The target is a winged helix-turn-helix transcriptional regulator from an unclassified Romboutsia, possibly a single domain of the full protein.

Target sequence: MKVNINVLGLDVNRDIDEIRIYHLIMQLIYKYDELEVSVALRELAEYTNLSLKKVRRIVDKLEQMEIIEIKRGKGKGSANTYKLKMD

Starting nanobody (numbered sequentially, like the target): QVQLQESGGGLVQAGGSLRLSCAASGHTSSLRIMGWFRQAPGKEREFVGAINLRDGSTSYADSVKDRFTISRDNAKNTVYLEMNNLKPEDTAVYYCAAGLFVLEGKDPWKYYDYWGQGTQVTVSS

Predicted starting complex, target first:
Amino acid sequence: MKVNINVLGLDVNRDIDEIRIYHLIMQLIYKYDELEVSVALRELAEYTNLSLKKVRRIVDKLEQMEIIEIKRGKGKGSANTYKLKMD
Amino acid sequence: QVQLQESGGGLVQAGGSLRLSCAASGHTSSLRIMGWFRQAPGKEREFVGAINLRDGSTSYADSVKDRFTISRDNAKNTVYLEMNNLKPEDTAVYYCAAGLFVLEGKDPWKYYDYWGQGTQVTVSS
């Protein structure tokens, strides 16, 4: 798998929580041998011990940085589907 | 590193009730979800229902939603499947499964990391 160079825009001190969320998404995708993973924001928040509001901002930031792709779930509380964005 | 043991299967007449148990042992603190699947002879494995181990929320397949209930005893890492108003089509081997993550997808069995040996449930007419 190639490393997406946009990940280099994350600073290890300033963006530690972004790096943690990205790592979890990557881990889930590879653990289950999938091209994508569907998981609710609340589950991501619980696994990382971050607030739901912060996790929402982080996944939006990772999408804006073209690190991940997001297919939004339908309705409140629905799982989003995440893919790693390739170069 | 986690072992699951089902019990409580058996023969029951249609309309009857049965309660299955699944005891988890080993490194159980990392488990986030436990669920029940079933497989009838000549058919594919079917999702029955699951319980989120953190908040206790449950989900069920449509075919069992009004008849089956999943509950949990956190002190013993045991989950139960209470089956009521049993029908001959409920006849199957019932499997307990446990997962490290709560995920969604087309084939929900893929997201369970540990599996029991299964227990036979037979519903006679």

All structures and binding effects described here are computed, and none has been measured experimentally.

## Mutant 1: F101Y

The CDR3 substitution F101Y is predicted to boost binding over the starting design, and this mutant becomes the reference. The binder's Phe101 lies against the target's helical residues Leu28, Lys31, Tyr32 and Tyr47, and tyrosine keeps the same neighbours. Its hydroxyl may suit the partly polar edge of this patch, but no new hydrogen bond appears to explain the gain.

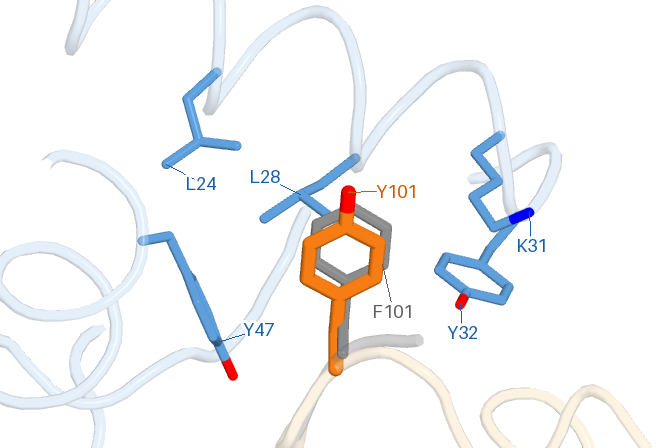
F101Y beside target Leu28, Lys31, Tyr32 and Tyr47, with the old side chain in gray, the new one in orange and target residues in blue. Only one of the repeated predictions is pictured each time, with dashes for its possible hydrogen bonds; the text goes by what most predictions agree on, which may be fewer bonds.

## Mutant 2: L103H

With L103H in CDR3, computed binding goes down sharply. In the reference, Leu103 nestles against target Tyr32 and the strand residues Val37 and Val39. The histidine mutant cannot be placed on the target reliably. A polar ring is probably a poor match for this greasy surface, so leucine stays.

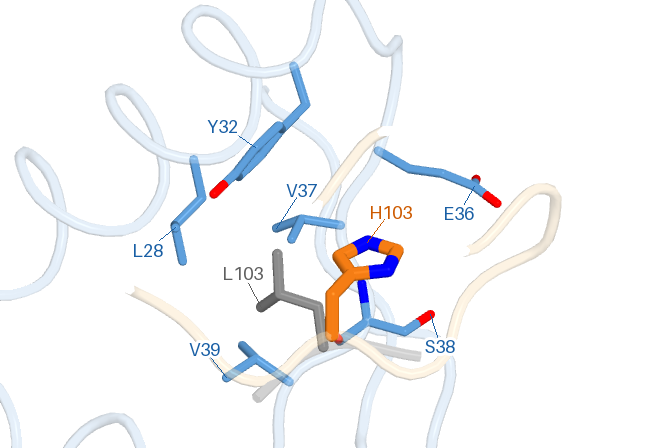
L103H near target Leu28, Tyr32, Val37 and Val39.

## Mutant 3: Y111E and D113N

Combining Y111E and D113N in CDR3 makes the modelled interaction much weaker. The binder's Tyr111 rests on target Tyr32 and Glu34 and hydrogen-bonds to the latter. Its Asp113 forms a salt bridge with target Lys31, and both touches and hydrogen-bonds to target Tyr32.

The mutant has no dependable bound structure. Glutamate would bring a like charge near Glu34, and asparagine would remove the charge that pairs with Lys31. Either could be responsible, and neither is kept.

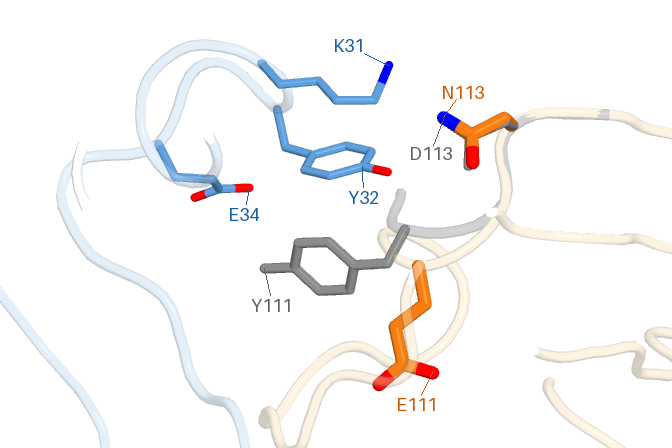
Y111E and D113N overlaid on the reference pose, with target Lys31, Tyr32 and Glu34.

## Mutant 4: Y111W

On its own, Y111W is predicted to diminish binding greatly. The binder's position against target Tyr32 and Glu34 becomes uncertain, as does the rest of the complex. Tryptophan is still aromatic, but it is bulkier and lacks tyrosine's hydroxyl, a natural partner for a glutamate. Aromatic character alone seems insufficient, and Tyr111 remains.

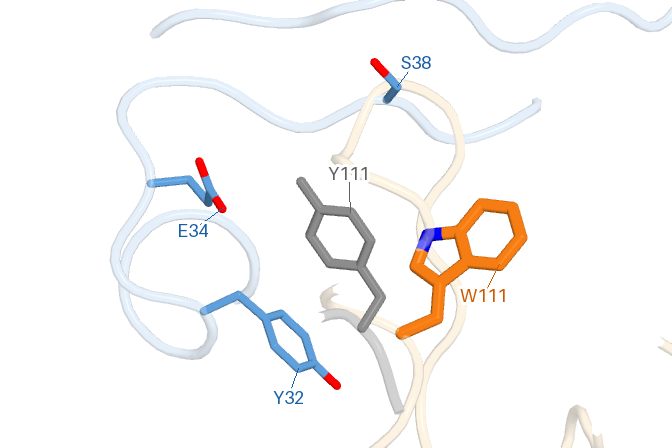
Y111W overlaid on the reference pose, with target Tyr32, Glu34 and Ser38.

## Mutant 5: N52H and D55Y

Two CDR2 substitutions, N52H and D55Y, come together here, and computed binding goes up. Both carry forward into the new reference.

The binder's Asn52 hydrogen-bonds to target Glu43, and histidine preserves that bond while also resting against the glutamate. Binder Asp55 pairs with target Arg42 in the starting model but has no stable partner in the reference preceding this mutant. Tyr55 lies against Arg42, whose long, flat-ended side chain suits an aromatic ring. Both positions thus gain packing on the target's charged helix, though this comparison cannot divide the credit.

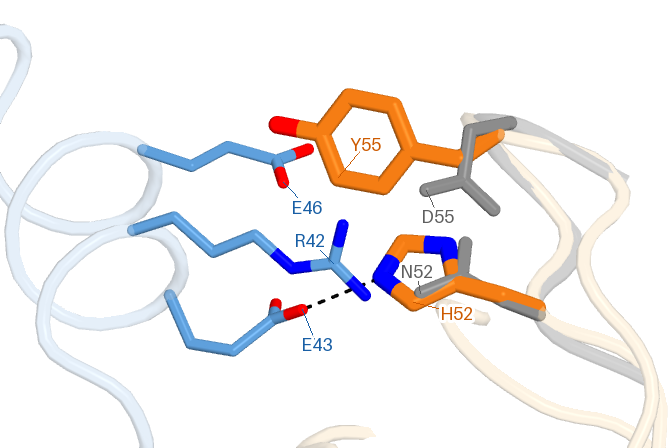
N52H and D55Y beside target Arg42, Glu43 and Glu46.

## Mutant 6: P108R

The modelled interaction gets weaker with P108R in CDR3, so the reference is unchanged. Neither proline nor arginine makes lasting contact with the target. Elsewhere, binder Glu104 gains packing on target Ser38, while binder Tyr101 loses touch with target Tyr32. Proline restricts the backbone, so replacing it may disturb the loop that presents these residues.

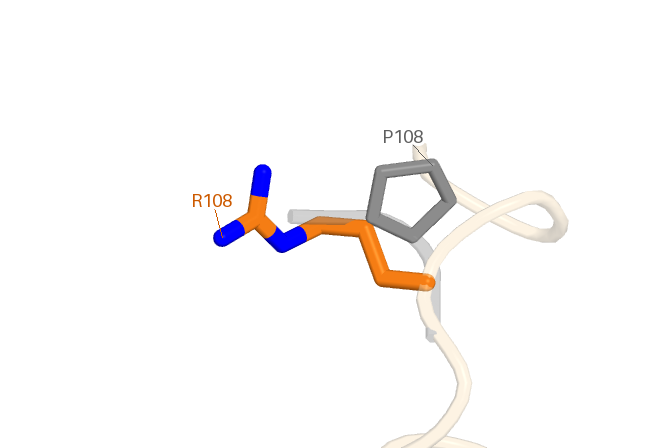
P108R, with no target residue near enough to be drawn.

## Mutant 7: L103F

L103F brings a large drop in computed binding and is not retained. Phenylalanine keeps leucine's contacts with target Tyr32, Val37 and Val39 and also reaches Leu28. However, binder Tyr101 parts from target Lys31, and binder Glu104 from target Ala79. The larger, rigid ring appears to fit only at its neighbours' expense, which shows how added contact at one position can accompany a poorer interface overall.

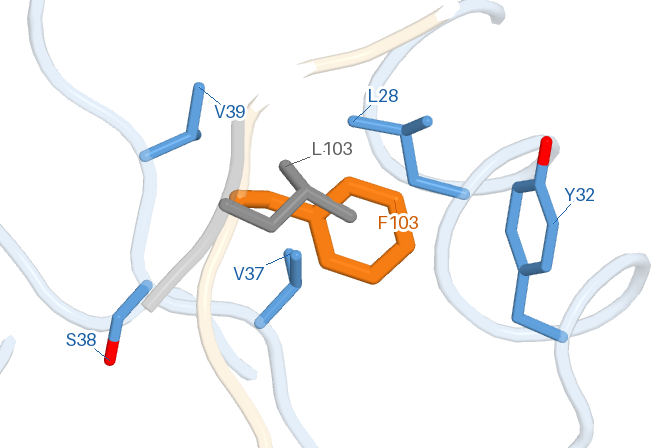
L103F among target Leu28, Tyr32, Val37 and Val39.

## Mutant 8: L100S and L103F

Pairing L100S with L103F in CDR3 is predicted to diminish binding severely. The binder's Leu100 only grazes target Lys31, and serine just brushes target Tyr47 instead. Phe103 again extends to target Leu28, with the same losses at binder Tyr101 and Glu104. Tyr101 picks up target Leu24, but the salt bridge from binder Lys110 to target Glu34 disappears.

Serine evidently does not rescue the phenylalanine, although its own effect is unresolved. Both leucines stay.

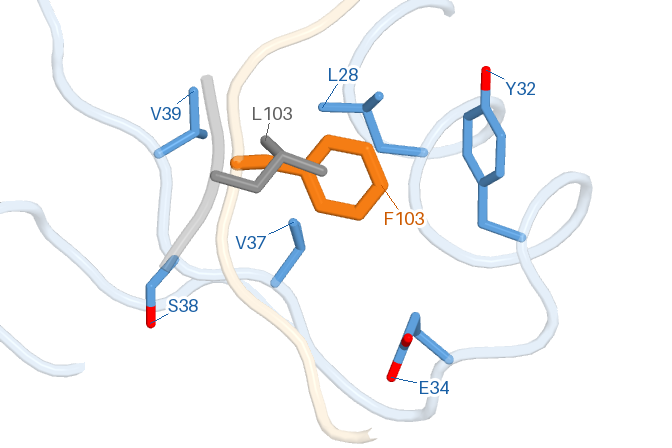
L103F in the double mutant, with target Leu28, Tyr32, Glu34, Val37 and Val39.

## Mutant 9: R32L and Y55I

With R32L in CDR1 and Y55I in CDR2, computed binding falls far below the reference. Binder Arg32 leans on target Tyr47, and binder Tyr55 on target Arg42. No trustworthy complex emerges once both are replaced.

Each original pairing joins an arginine to an aromatic ring, which short aliphatic side chains may imitate poorly. Leucine also removes a positive charge near the target's Glu43 and Glu46. The effects cannot be separated, and both substitutions are dropped.

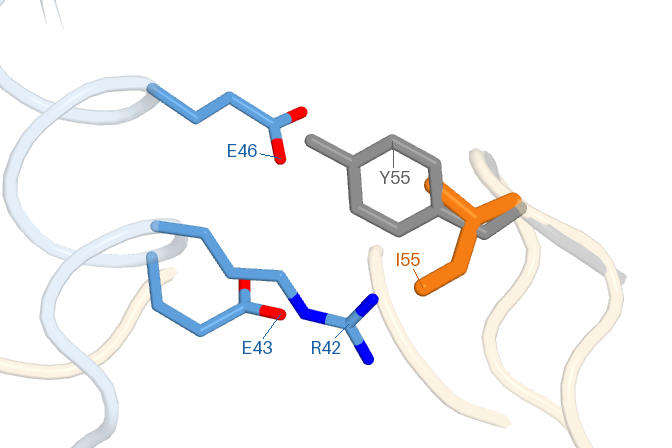
Y55I from the double mutant overlaid on the reference pose, with target Arg42, Glu43 and Glu46.

## Mutant 10: R32Y and D113Y

R32Y and D113Y together leave the modelled interaction far weaker, and the reference stands. Binder Arg32 ordinarily meets target Tyr47, while binder Asp113 bonds to target Lys31 and Tyr32. The mutant's placement is too uncertain to assign new contacts. Both substitutions exchange a charge that complements the nearby target surface for a bulky neutral ring, a plausible cost at either site.

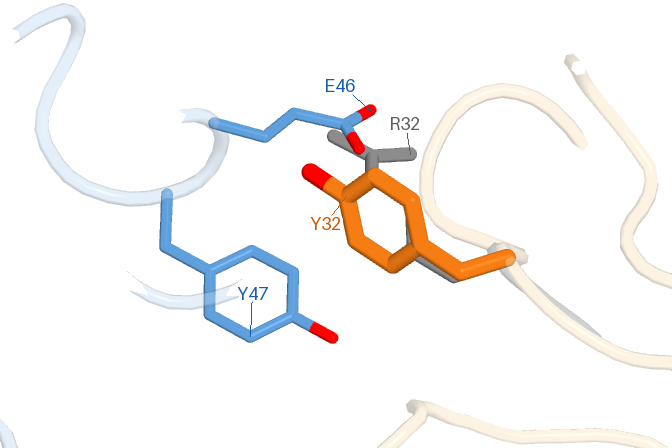
Binder R32Y overlaid on the reference pose, with target Glu46 and Tyr47.

## Mutant 11: L103M and Y111W

Computed binding goes down steeply when L103M accompanies Y111W, and neither is adopted. Methionine covers target Tyr32, Val37 and Val39 as leucine does, and adds Leu28. Trp111 lies on target Tyr32 and Glu34 but lacks tyrosine's hydrogen bond to Glu34. In CDR2, binder Tyr55 loses target Arg42.

Because Y111W alone is already strongly unfavorable in the predictions, this result says little about methionine itself.

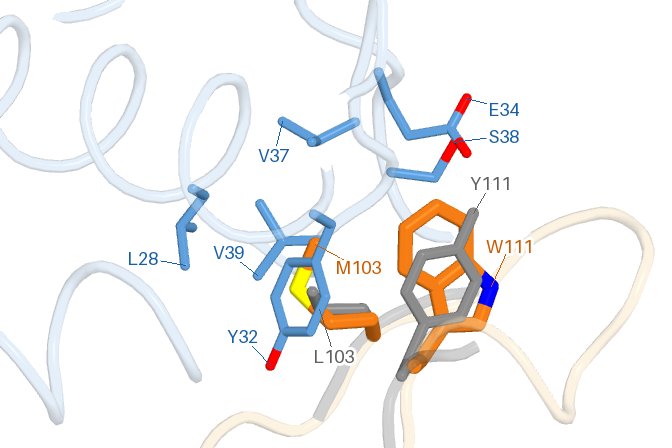
L103M and Y111W with target Leu28, Tyr32, Glu34, Val37 and Val39.

## Mutant 12: Y55K and Y101R

The combination of Y55K and Y101R is predicted to diminish binding markedly. Binder Tyr55 normally rests on target Arg42, and binder Tyr101 on target Leu28, Lys31, Tyr32 and Tyr47. The mutant settles into no convincing arrangement. Lysine would face a positive arginine, while the new arginine would occupy a largely hydrophobic patch beside a positive lysine. Repulsion and lost ring packing could each contribute, and both tyrosines stay.

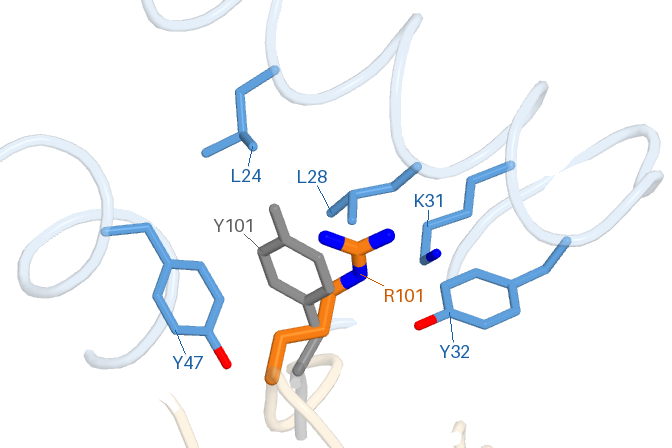
Y101R overlaid on the reference pose, with target Leu28, Lys31, Tyr32 and Tyr47.

## Mutant 13: V102G

V102G in CDR3 makes the modelled interaction much weaker and is discarded. Binder Val102 presses against target Glu43 and makes a backbone hydrogen bond to target Tyr47. With glycine, the binder's location on the target is unresolved. Glycine could in principle keep a backbone bond, so the likelier costs are lost side-chain packing and added flexibility between Tyr101 and Leu103.

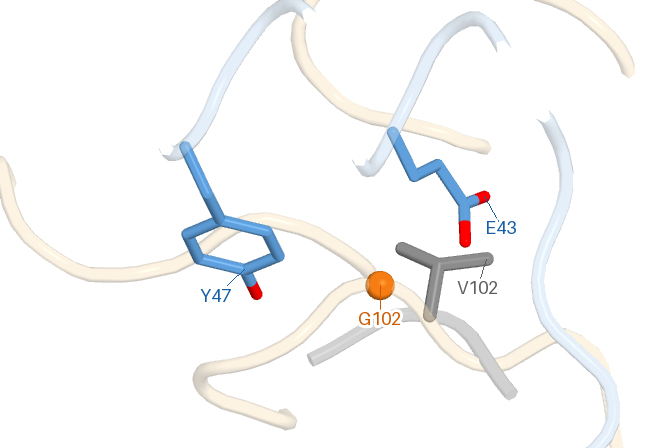
V102G overlaid on the reference pose, with target Glu43 and Tyr47.

## Mutant 14: S57E and D107S

Introducing S57E in CDR2 and D107S in CDR3 is predicted to boost binding, and the pair joins the reference. Binder Ser57 has no regular target partner, whereas the longer, negative glutamate forms a salt bridge with target Arg42. Position 107 stays out of steady contact as either aspartate or serine. The new bridge is the most visible explanation, but an indirect contribution from Ser107 cannot be excluded.

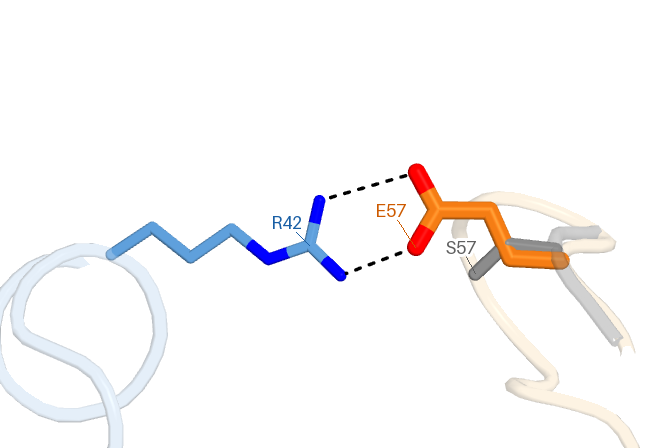
S57E beside target Arg42.

## Mutant 15: P108R

When P108R is applied to the updated reference, computed binding again goes down. This time arginine forms a salt bridge with target Glu34, where proline has no steady contact. Binder Lys110 also gains packing on Glu34, and binder Glu104 on target Ser38. These additions do not explain the decline. A role for proline in shaping the loop would fit both results at this position, and it is retained.

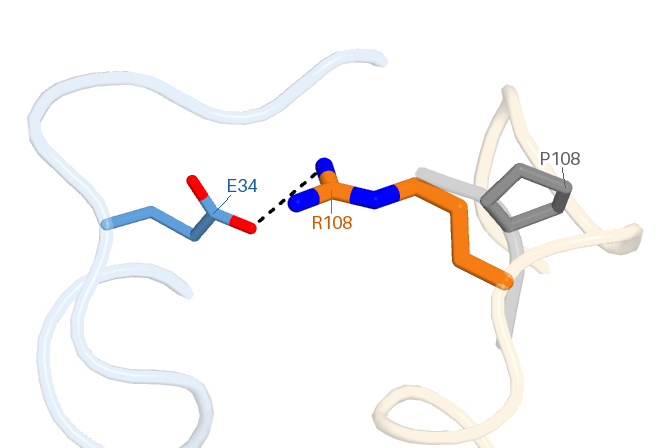
P108R beside target Glu34.

## Mutant 16: Y55D

Y55D restores the starting residue, and the modelled interaction gets far weaker. Tyrosine's packing on target Arg42 is lost, and aspartate finds no stable partner despite its complementary charge. Binder His52 also loses both its hydrogen bond and its packing with target Glu43.

This single substitution shows that Tyr55 matters to the prediction in the current reference, where it stays. The ring may help seat the whole of CDR2, and an aspartate might also repel the binder's nearby Glu57.

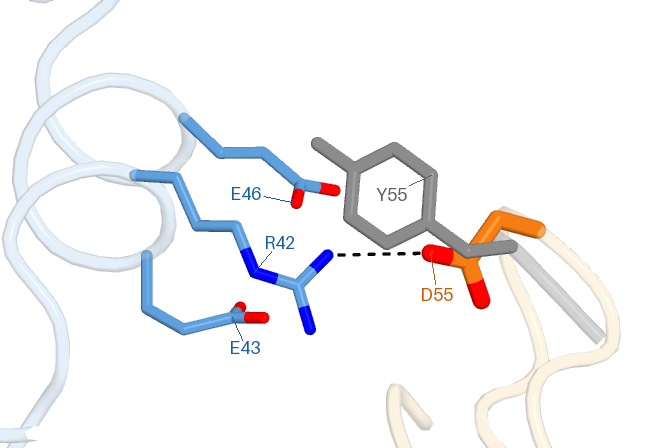
Y55D with target Arg42, Glu43 and Glu46.

## Mutant 17: G105D

With G105D in CDR3, computed binding goes down substantially, so glycine is kept. Neither residue has a persistent target contact, yet binder Tyr101 loses its packing on target Tyr32. Glycine permits backbone angles that other residues resist, and aspartate may distort the turn following Glu104.

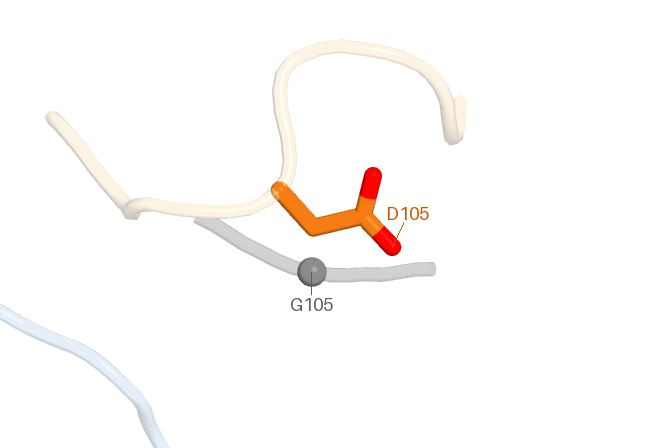
G105D, with no target residue close enough to be shown.

## The resulting design

The best design overall is mutant 14, carrying N52H, D55Y, S57E, F101Y and D107S. Its predicted binding is much stronger than that of the starting nanobody, and its interface is modelled with confidence.

Final sequence: QVQLQESGGGLVQAGGSLRLSCAASGHTSSLRIMGWFRQAPGKEREFVGAIHLRYGETSYADSVKDRFTISRDNAKNTVYLEMNNLKPEDTAVYYCAAGLYVLEGKSPWKYYDYWGQGTQVTVSS

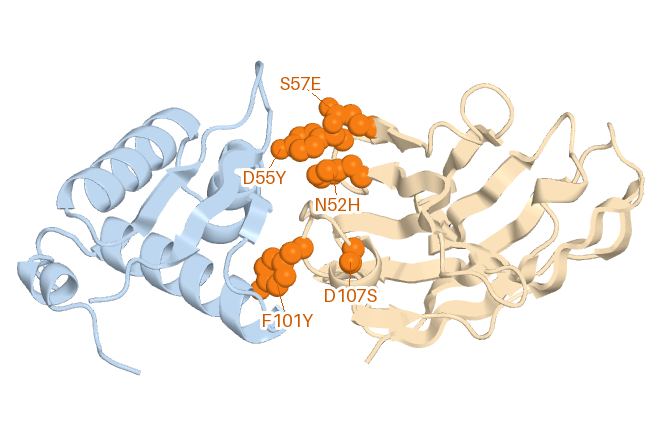
The whole final complex, with the target in pale blue, the binder in pale orange and side chains that differ from the start as orange spheres.

## What this target wants

The predictions favor a closely fitted CDR3 over the target's hydrophobic patch. Binder Tyr101 covers target Leu28, Lys31, Tyr32 and Tyr47, while Val102 supplies packing on target Glu43 and a backbone bond to Tyr47. Position 103 suits leucine, a moderate-sized aliphatic residue, against target Leu28, Tyr32, Val37 and Val39. Binder Glu104 pairs backbone to backbone with target Ser38 and touches Ala79.

Around this core, the models favor tyrosine at binder position 111, against target Tyr32 and Glu34, and complementary charges: binder Lys110 for Glu34 and Asp113 for Lys31. On the charged helix, binder Tyr55 and Glu57 engage Arg42, His52 meets Glu43, and Arg32 and Arg54 pair with Glu46. Support for individual residues varies, since Arg54, Glu104 and Lys110 are never substituted, and Arg32, His52, Glu57 and Asp113 are tested only in pairs.

The predictions argue against histidine or phenylalanine at binder position 103, tryptophan at 111, glycine at 102 and aspartate at 55. Placing like charges opposite one another also looks unfavorable, though that evidence comes from double mutants. Finally, the models favor keeping Gly105 and Pro108, which make no steady contact with the target but probably hold CDR3 in the shape it needs.